User: The target is a lipoprotein SmpA/OmlA domain-containing protein from Bacteroidota.

Target sequence: MAKFLNSALLILTLYSCQTHQMFDKKKWAEVGDLMTFPKRKSMVDDLTKNIPLKGKSYQDIISLLGQPQHSLDSTMNIGYKIDEDYGNDIDPIYTQTLLLHFDKDSTVNSFEVKEWKK

Starting binder: SIIYLAAFFIKVLIEIIENEDNPEKQKENLLLLKRWLKILERGLEHGEYDFEPGDKEMAKEAIKDTKESIKELEAAQ

Expert: All structures and changes in binding here are computed, not measured.

User: The first step mutates the binder from W to L at position 36 and R to F at position 42. What happens?

Expert: Predicted binding is much weaker. In the starting binder's second helix, W36 rests against target L34 and M35, while R42 forms a salt bridge with target D91. Leucine offers less surface and phenylalanine has no charge, so either loss could matter. The variant has no reliable pose to show new contacts, and the starting design remains the template.

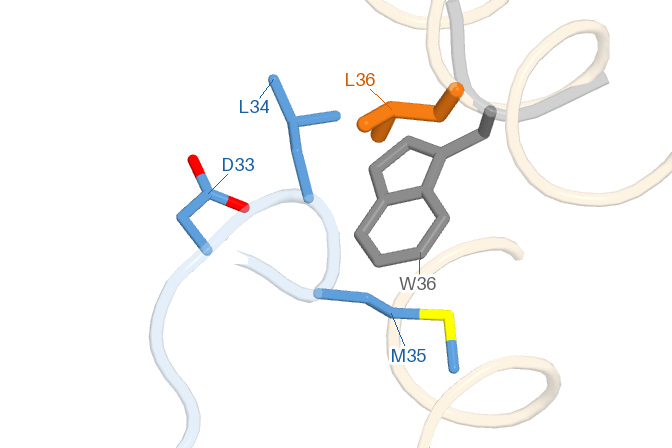
W to L at position 36, overlaid on the template's pose, with the old side chain gray, the new one orange and target D33, L34 and M35 blue. Here and below, any dashes link polar atoms that lie close in one sampled model; the text goes by what most predictions agree on, which may be fewer bonds.

User: What about K to R at position 34 with G to A at position 47?

Expert: The calculation strongly disfavors the pair and cannot place it with confidence. Binder K34, in helix 2, lies against target I90, and the binder's loop residue G47 only grazes target Q69 and S71. These contacts do not explain why such mild mutations cost so much.

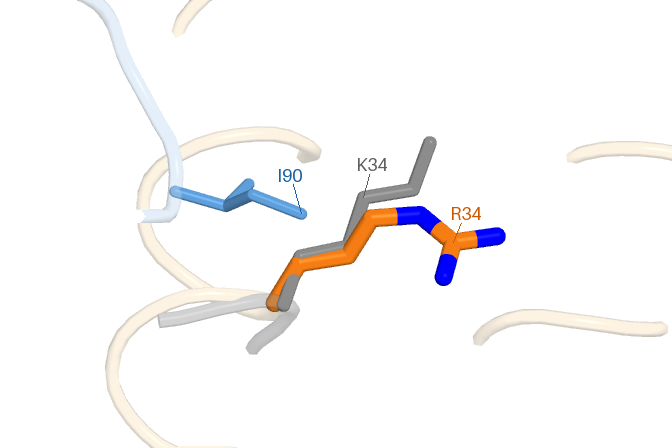
K to R at position 34, beside target I90.

User: And L to T at position 32 with W to L at position 36?

Expert: This is predicted to impair binding severely, leaving the pose uncertain. Both original helix 2 residues touch target L34, and smaller side chains may cover that hydrophobic residue less well.

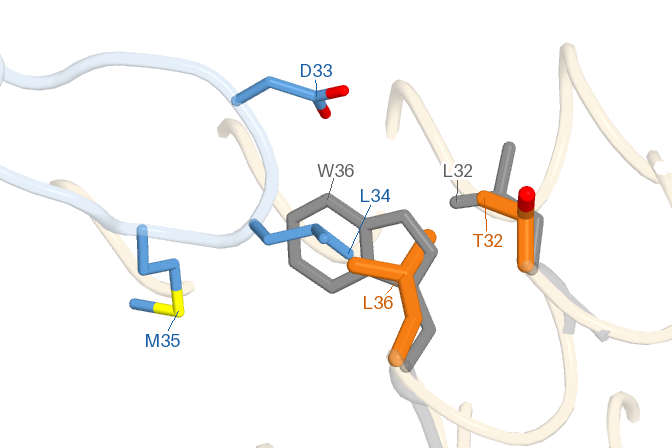
L to T at position 32 and W to L at position 36, overlaid near target D33, L34 and M35.

User: Suppose W to L at position 36 comes with I to L at position 39.

Expert: Predicted binding is again far weaker, with no dependable pose. Binder W36 and I39 sit a helical turn apart, both against target L34 and M35. The replacements are still hydrophobic, which suggests that this patch also needs a particular size or shape.

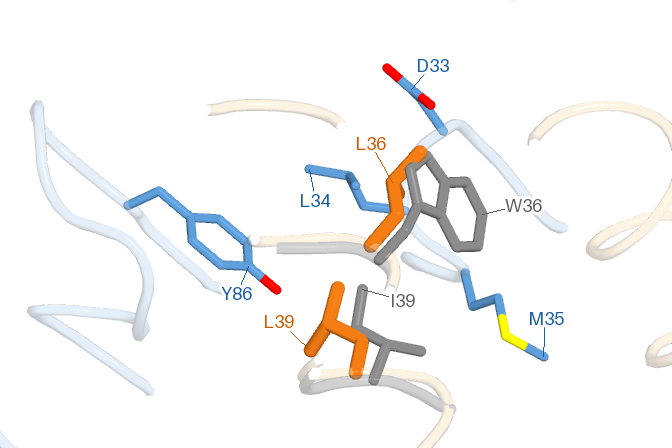
W to L at position 36 and I to L at position 39, overlaid near target D33, L34, M35 and Y86.

User: How about L to V at position 32 and E to K at position 48?

Expert: They are heavily disfavored by the calculation. Binder L32 contacts target L34, and E48, in a binder loop, contacts target H70. Valine suits helices less well than leucine, and lysine reverses the charge, but without a settled pose the cause remains open.

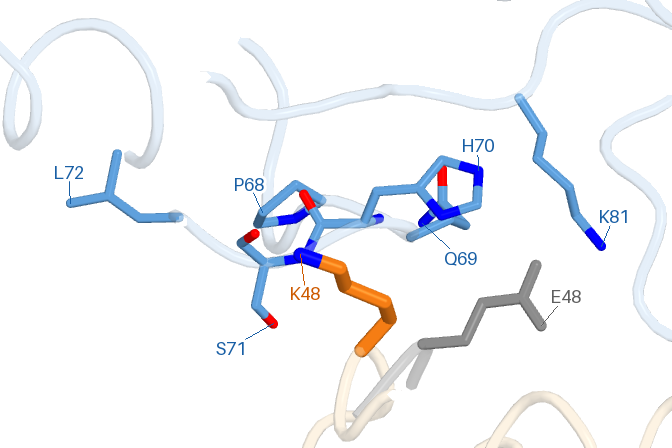
E to K at position 48, overlaid near target Q69, H70 and S71.

User: What does I to M at position 2 do alongside W to L at position 36?

Expert: The combination is predicted to impair binding greatly. Binder I2, in helix 1, shares target M35 with binder W36, and their replacements cannot be reliably placed. Every pair containing leucine at 36 so far fares badly, which casts suspicion on losing the tryptophan without isolating it.

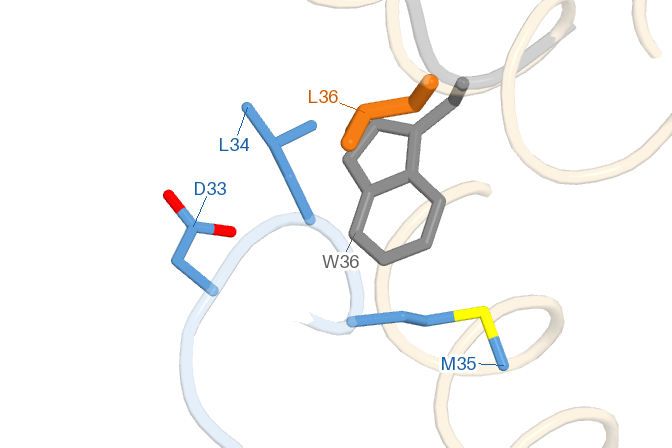
W to L at position 36, overlaid near target D33, L34 and M35.

User: And I to M at position 2 alongside N to D at position 22?

Expert: Predicted binding is much stronger, and this becomes the template. Where isoleucine touches only target M35, the longer, flexible methionine also reaches target V31. Elsewhere, binder W36 gains a hydrogen bond to target D33, and binder K38 settles against target D91. Position 22, in a binder loop, has no stable target contact before or after. Methionine's wider hydrophobic contact is a plausible explanation, though the two mutations are not separated.

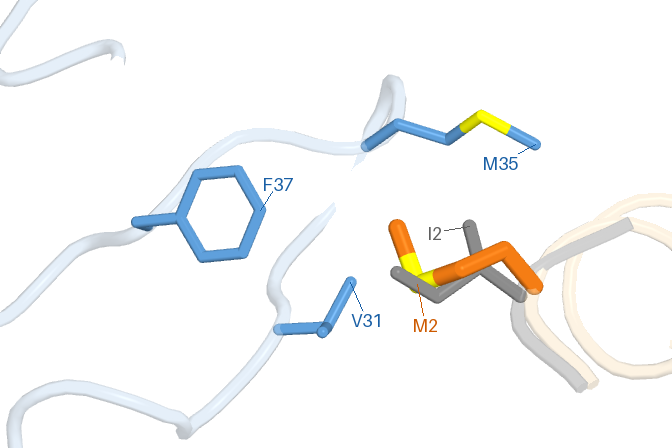
I to M at position 2, with target V31, M35 and F37.

User: On that template, what follows from W to K at position 36 and Y to F at position 49?

Expert: The calculation disfavors them sharply and finds no convincing pose. Lysine lacks the broad ring that lets binder W36 cover target L34 and M35 while hydrogen bonding to D33. Binder Y49, a loop residue against target M35, loses only its hydroxyl, so the tryptophan seems the likelier cause.

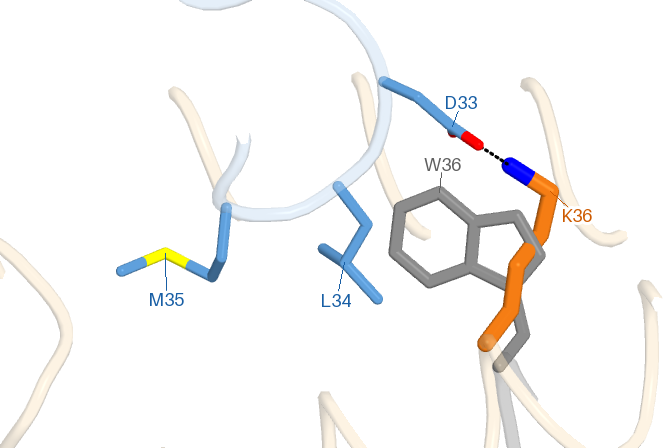
W to K at position 36, with target D33, L34 and M35.

User: What of R to Q at position 42 with D to Q at position 50?

Expert: Predicted binding becomes far weaker, and the placement is unclear. Neutral glutamine cannot reproduce the salt bridge from binder R42 to target D91. That may matter more than changing the binder's loop residue D50, which only brushes target Q67.

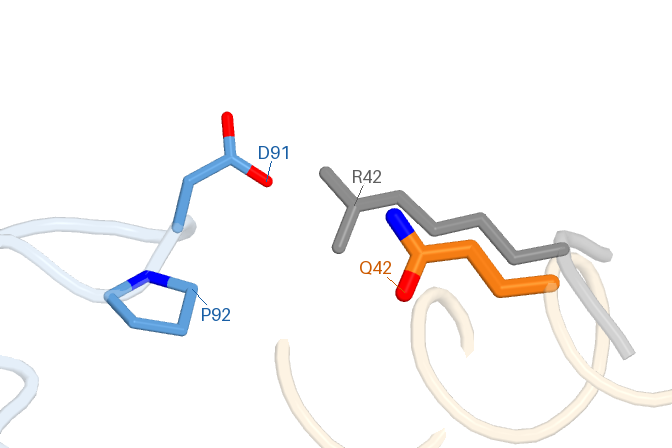
R to Q at position 42, overlaid near target D91 and P92.

User: How do A to Q at position 6 and L to E at position 31 fare?

Expert: They are predicted to impair binding severely. Binder A6, in helix 1, hardly meets target M35, while L31, in helix 2, leans on target N88 and I90. No trustworthy pose emerges, but glutamate would probably be a poor partner for the target's hydrophobic I90.

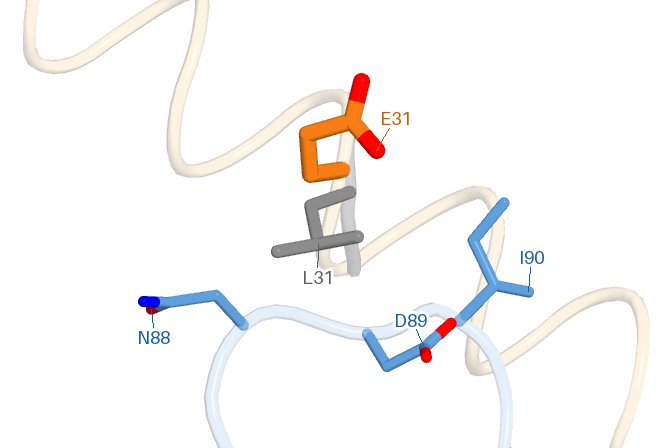
L to E at position 31, overlaid near target N88, D89 and I90.

User: Take R to S at position 35 with E to Q at position 48. What is the result?

Expert: This step is strongly disfavored by the calculation, with its pose unresolved. Binder R35, in helix 2, lies against target L34, Y86 and I90 and hydrogen bonds to the backbone of target G87 and D89. Serine is presumably too short to do both jobs. Binder E48 only skims target Q69 in this template.

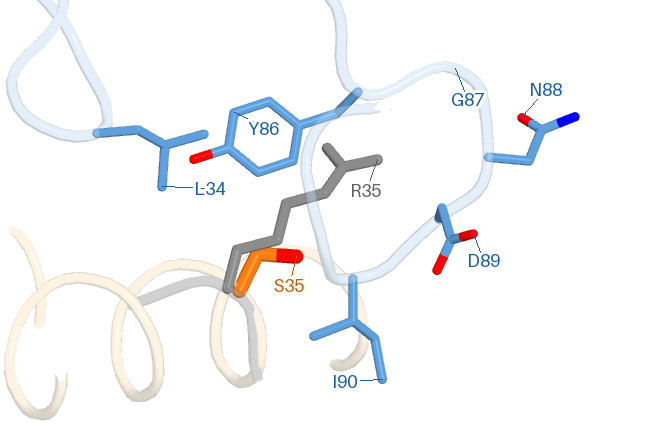
R to S at position 35, overlaid near target L34, Y86, G87, D89 and I90.

User: What about A to I at position 7 with W to L at position 36?

Expert: Predicted binding is much weaker, with no clear docking arrangement. Binder A7, in helix 1, makes no lasting target contact. Leucine at 36 cannot supply tryptophan's hydrogen bond to target D33 or its broad surface, which fits the earlier losses there.

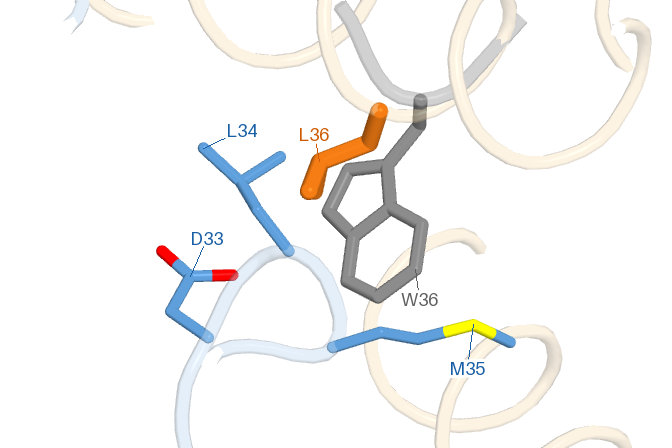
W to L at position 36, overlaid near target D33, L34 and M35.

User: And K to Q at position 34 with R to N at position 35?

Expert: Together they are predicted to impair binding greatly. Both original binder residues touch target I90, and the new contacts are uncertain. Asparagine can donate hydrogen bonds, but probably lacks arginine's reach to the target backbone. The pair also removes positive charge near an acidic target loop.

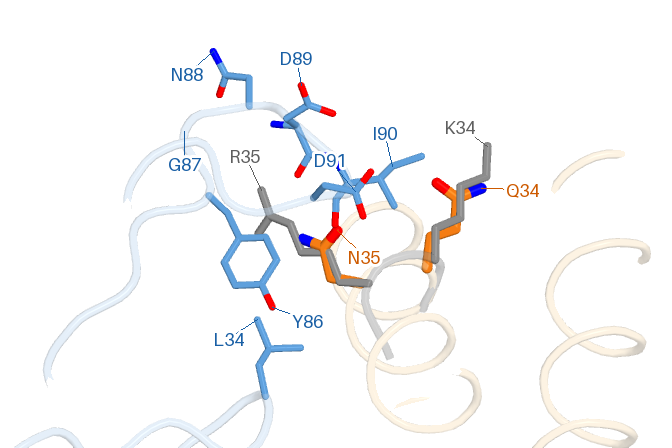
K to Q at position 34 and R to N at position 35, overlaid near target G87, D89, I90 and D91.

User: What happens with A to L at position 59 and S to V at position 69?

Expert: Predicted binding is weaker, though less drastically than in the previous step. Both positions lie in binder helix 3, without persistent target contacts before or after, so the interface offers no explanation.

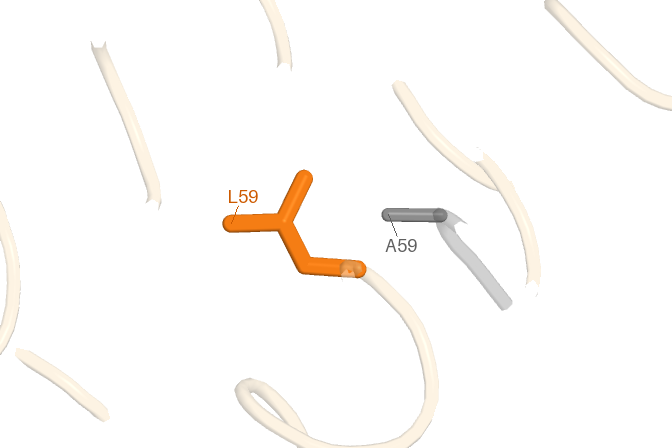
A to L at position 59, with no target residue near enough to draw.

User: How about L to F at position 31 and R to L at position 35?

Expert: The calculation heavily disfavors them and leaves the pose in doubt. Leucine might retain some of binder R35's nonpolar contact, but its side chain cannot hydrogen bond to target G87 and D89. Phenylalanine may also be too bulky where binder L31 meets target N88 and I90.

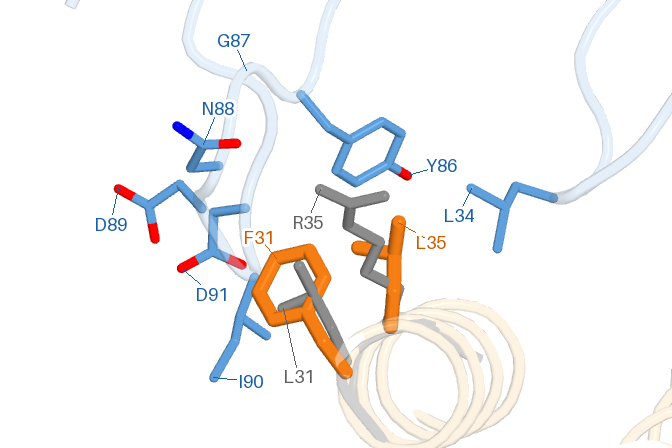
L to F at position 31 and R to L at position 35, overlaid near target G87, N88, D89 and I90.

User: What do I to V at position 3 and A to E at position 6 do?

Expert: They make predicted binding far weaker, with no reliable placement. Both original helix 1 residues make only glancing contact with target M35, too little to explain the loss. Glutamate here, like glutamine earlier, may be too large or polar for position 6.

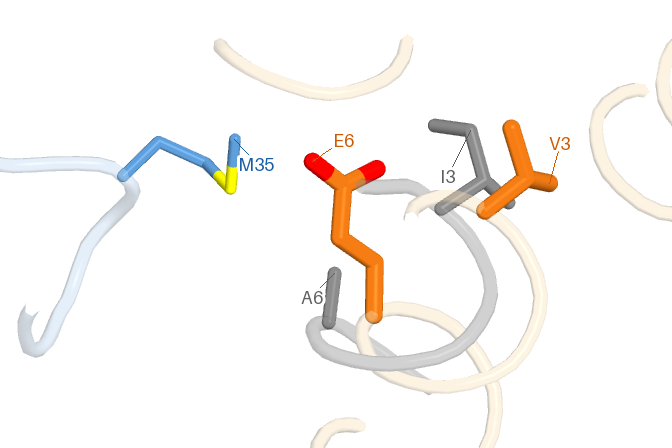
I to V at position 3 and A to E at position 6, beside target M35.

User: And R to V at position 35 with D to G at position 50?

Expert: This pair is predicted to impair binding severely, and its pose is undetermined. Binder D50 scarcely reaches target Q67. Valine, like the other replacements for binder R35, lacks the long arm and charged tip that appear to hold the target's loop.

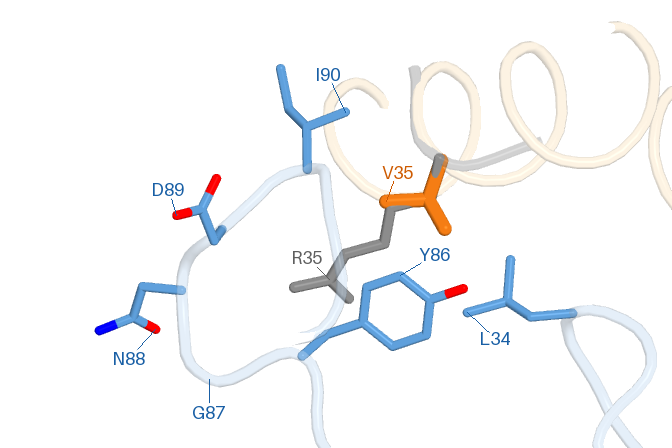
R to V at position 35, overlaid near target L34, Y86, G87, D89 and I90.

User: What about L to K at position 32 with Y to F at position 49?

Expert: The calculation strongly favors this pair, which joins the template. Binder K32 keeps leucine's contact with target L34 and adds packing and a salt bridge with target D33. Lysine seems suited to these neighbors, offering a hydrocarbon stem to one and a positive tip to the other. Binder F49 loses tyrosine's steady contact with target M35, while binder F9 now meets target G32 and D33. The salt bridge is an attractive explanation, but neither mutation is tested alone.

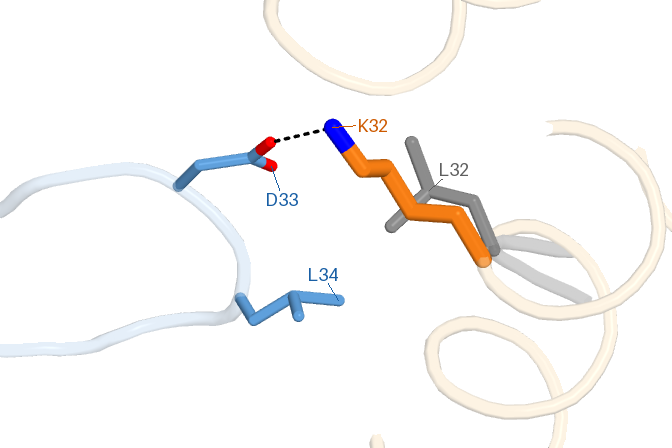
L to K at position 32, with target D33 and L34.

User: How do F to K at position 9 and I to Y at position 39 fare?

Expert: Predicted binding is much weaker, so the template stays. Binder F9, in helix 1, rests on target G32 and D33, and binder I39 on target L34. Lysine removes a flat packing surface and tyrosine may crowd the interface, though there is no firm pose to confirm either idea.

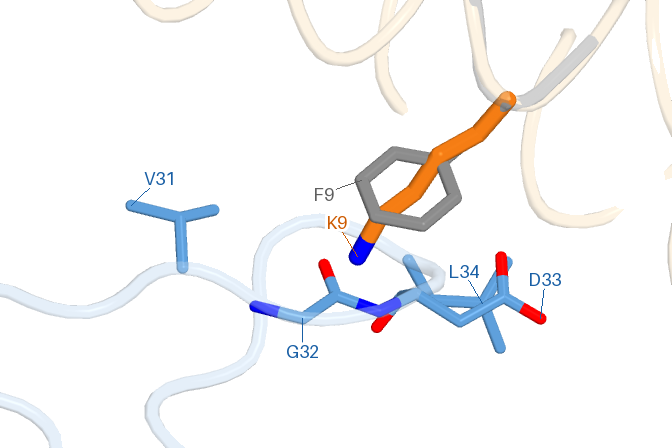
F to K at position 9, overlaid near target V31, G32, D33 and L34.

User: Which design comes out best, and what does this target want?

Expert: The best design carries I to M at position 2, N to D at position 22, L to K at position 32 and Y to F at position 49. Its predicted binding is much stronger than the starting binder's, and its interface is modelled with confidence.

Final binder: SMIYLAAFFIKVLIEIIENEDDPEKQKENLLKLKRWLKILERGLEHGEFDFEPGDKEMAKEAIKDTKESIKELEAAQ

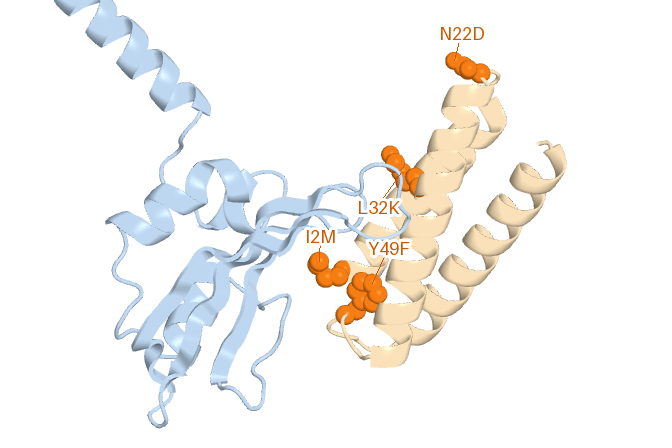
The final complex, with the target pale blue, the binder pale orange and side chains that differ from the start as orange spheres.

The predictions favor a helix offering hydrophobic surface and positive charge to two target loops. At the first, they favor binder W36 against target D33, L34 and M35, binder K32 pairing with target D33, and binder I39 on target L34. Helix 1 adds nonpolar support, with binder M2 and L5 on target V31 and binder F9 on target G32 and D33.

At the second loop, they favor arginine at binder position 35 to reach the backbone of target G87 and D89, binder L31 and K34 against target I90, and positive side chains at binder positions 38 and 42 to pair with target D91.

Because the mutations come in pairs, individual preferences remain inferences. The predictions argue most consistently against replacing binder R35 or W36, and more tentatively against neutralizing R42, reshaping L31 or I39, or putting a large polar side chain at position 6.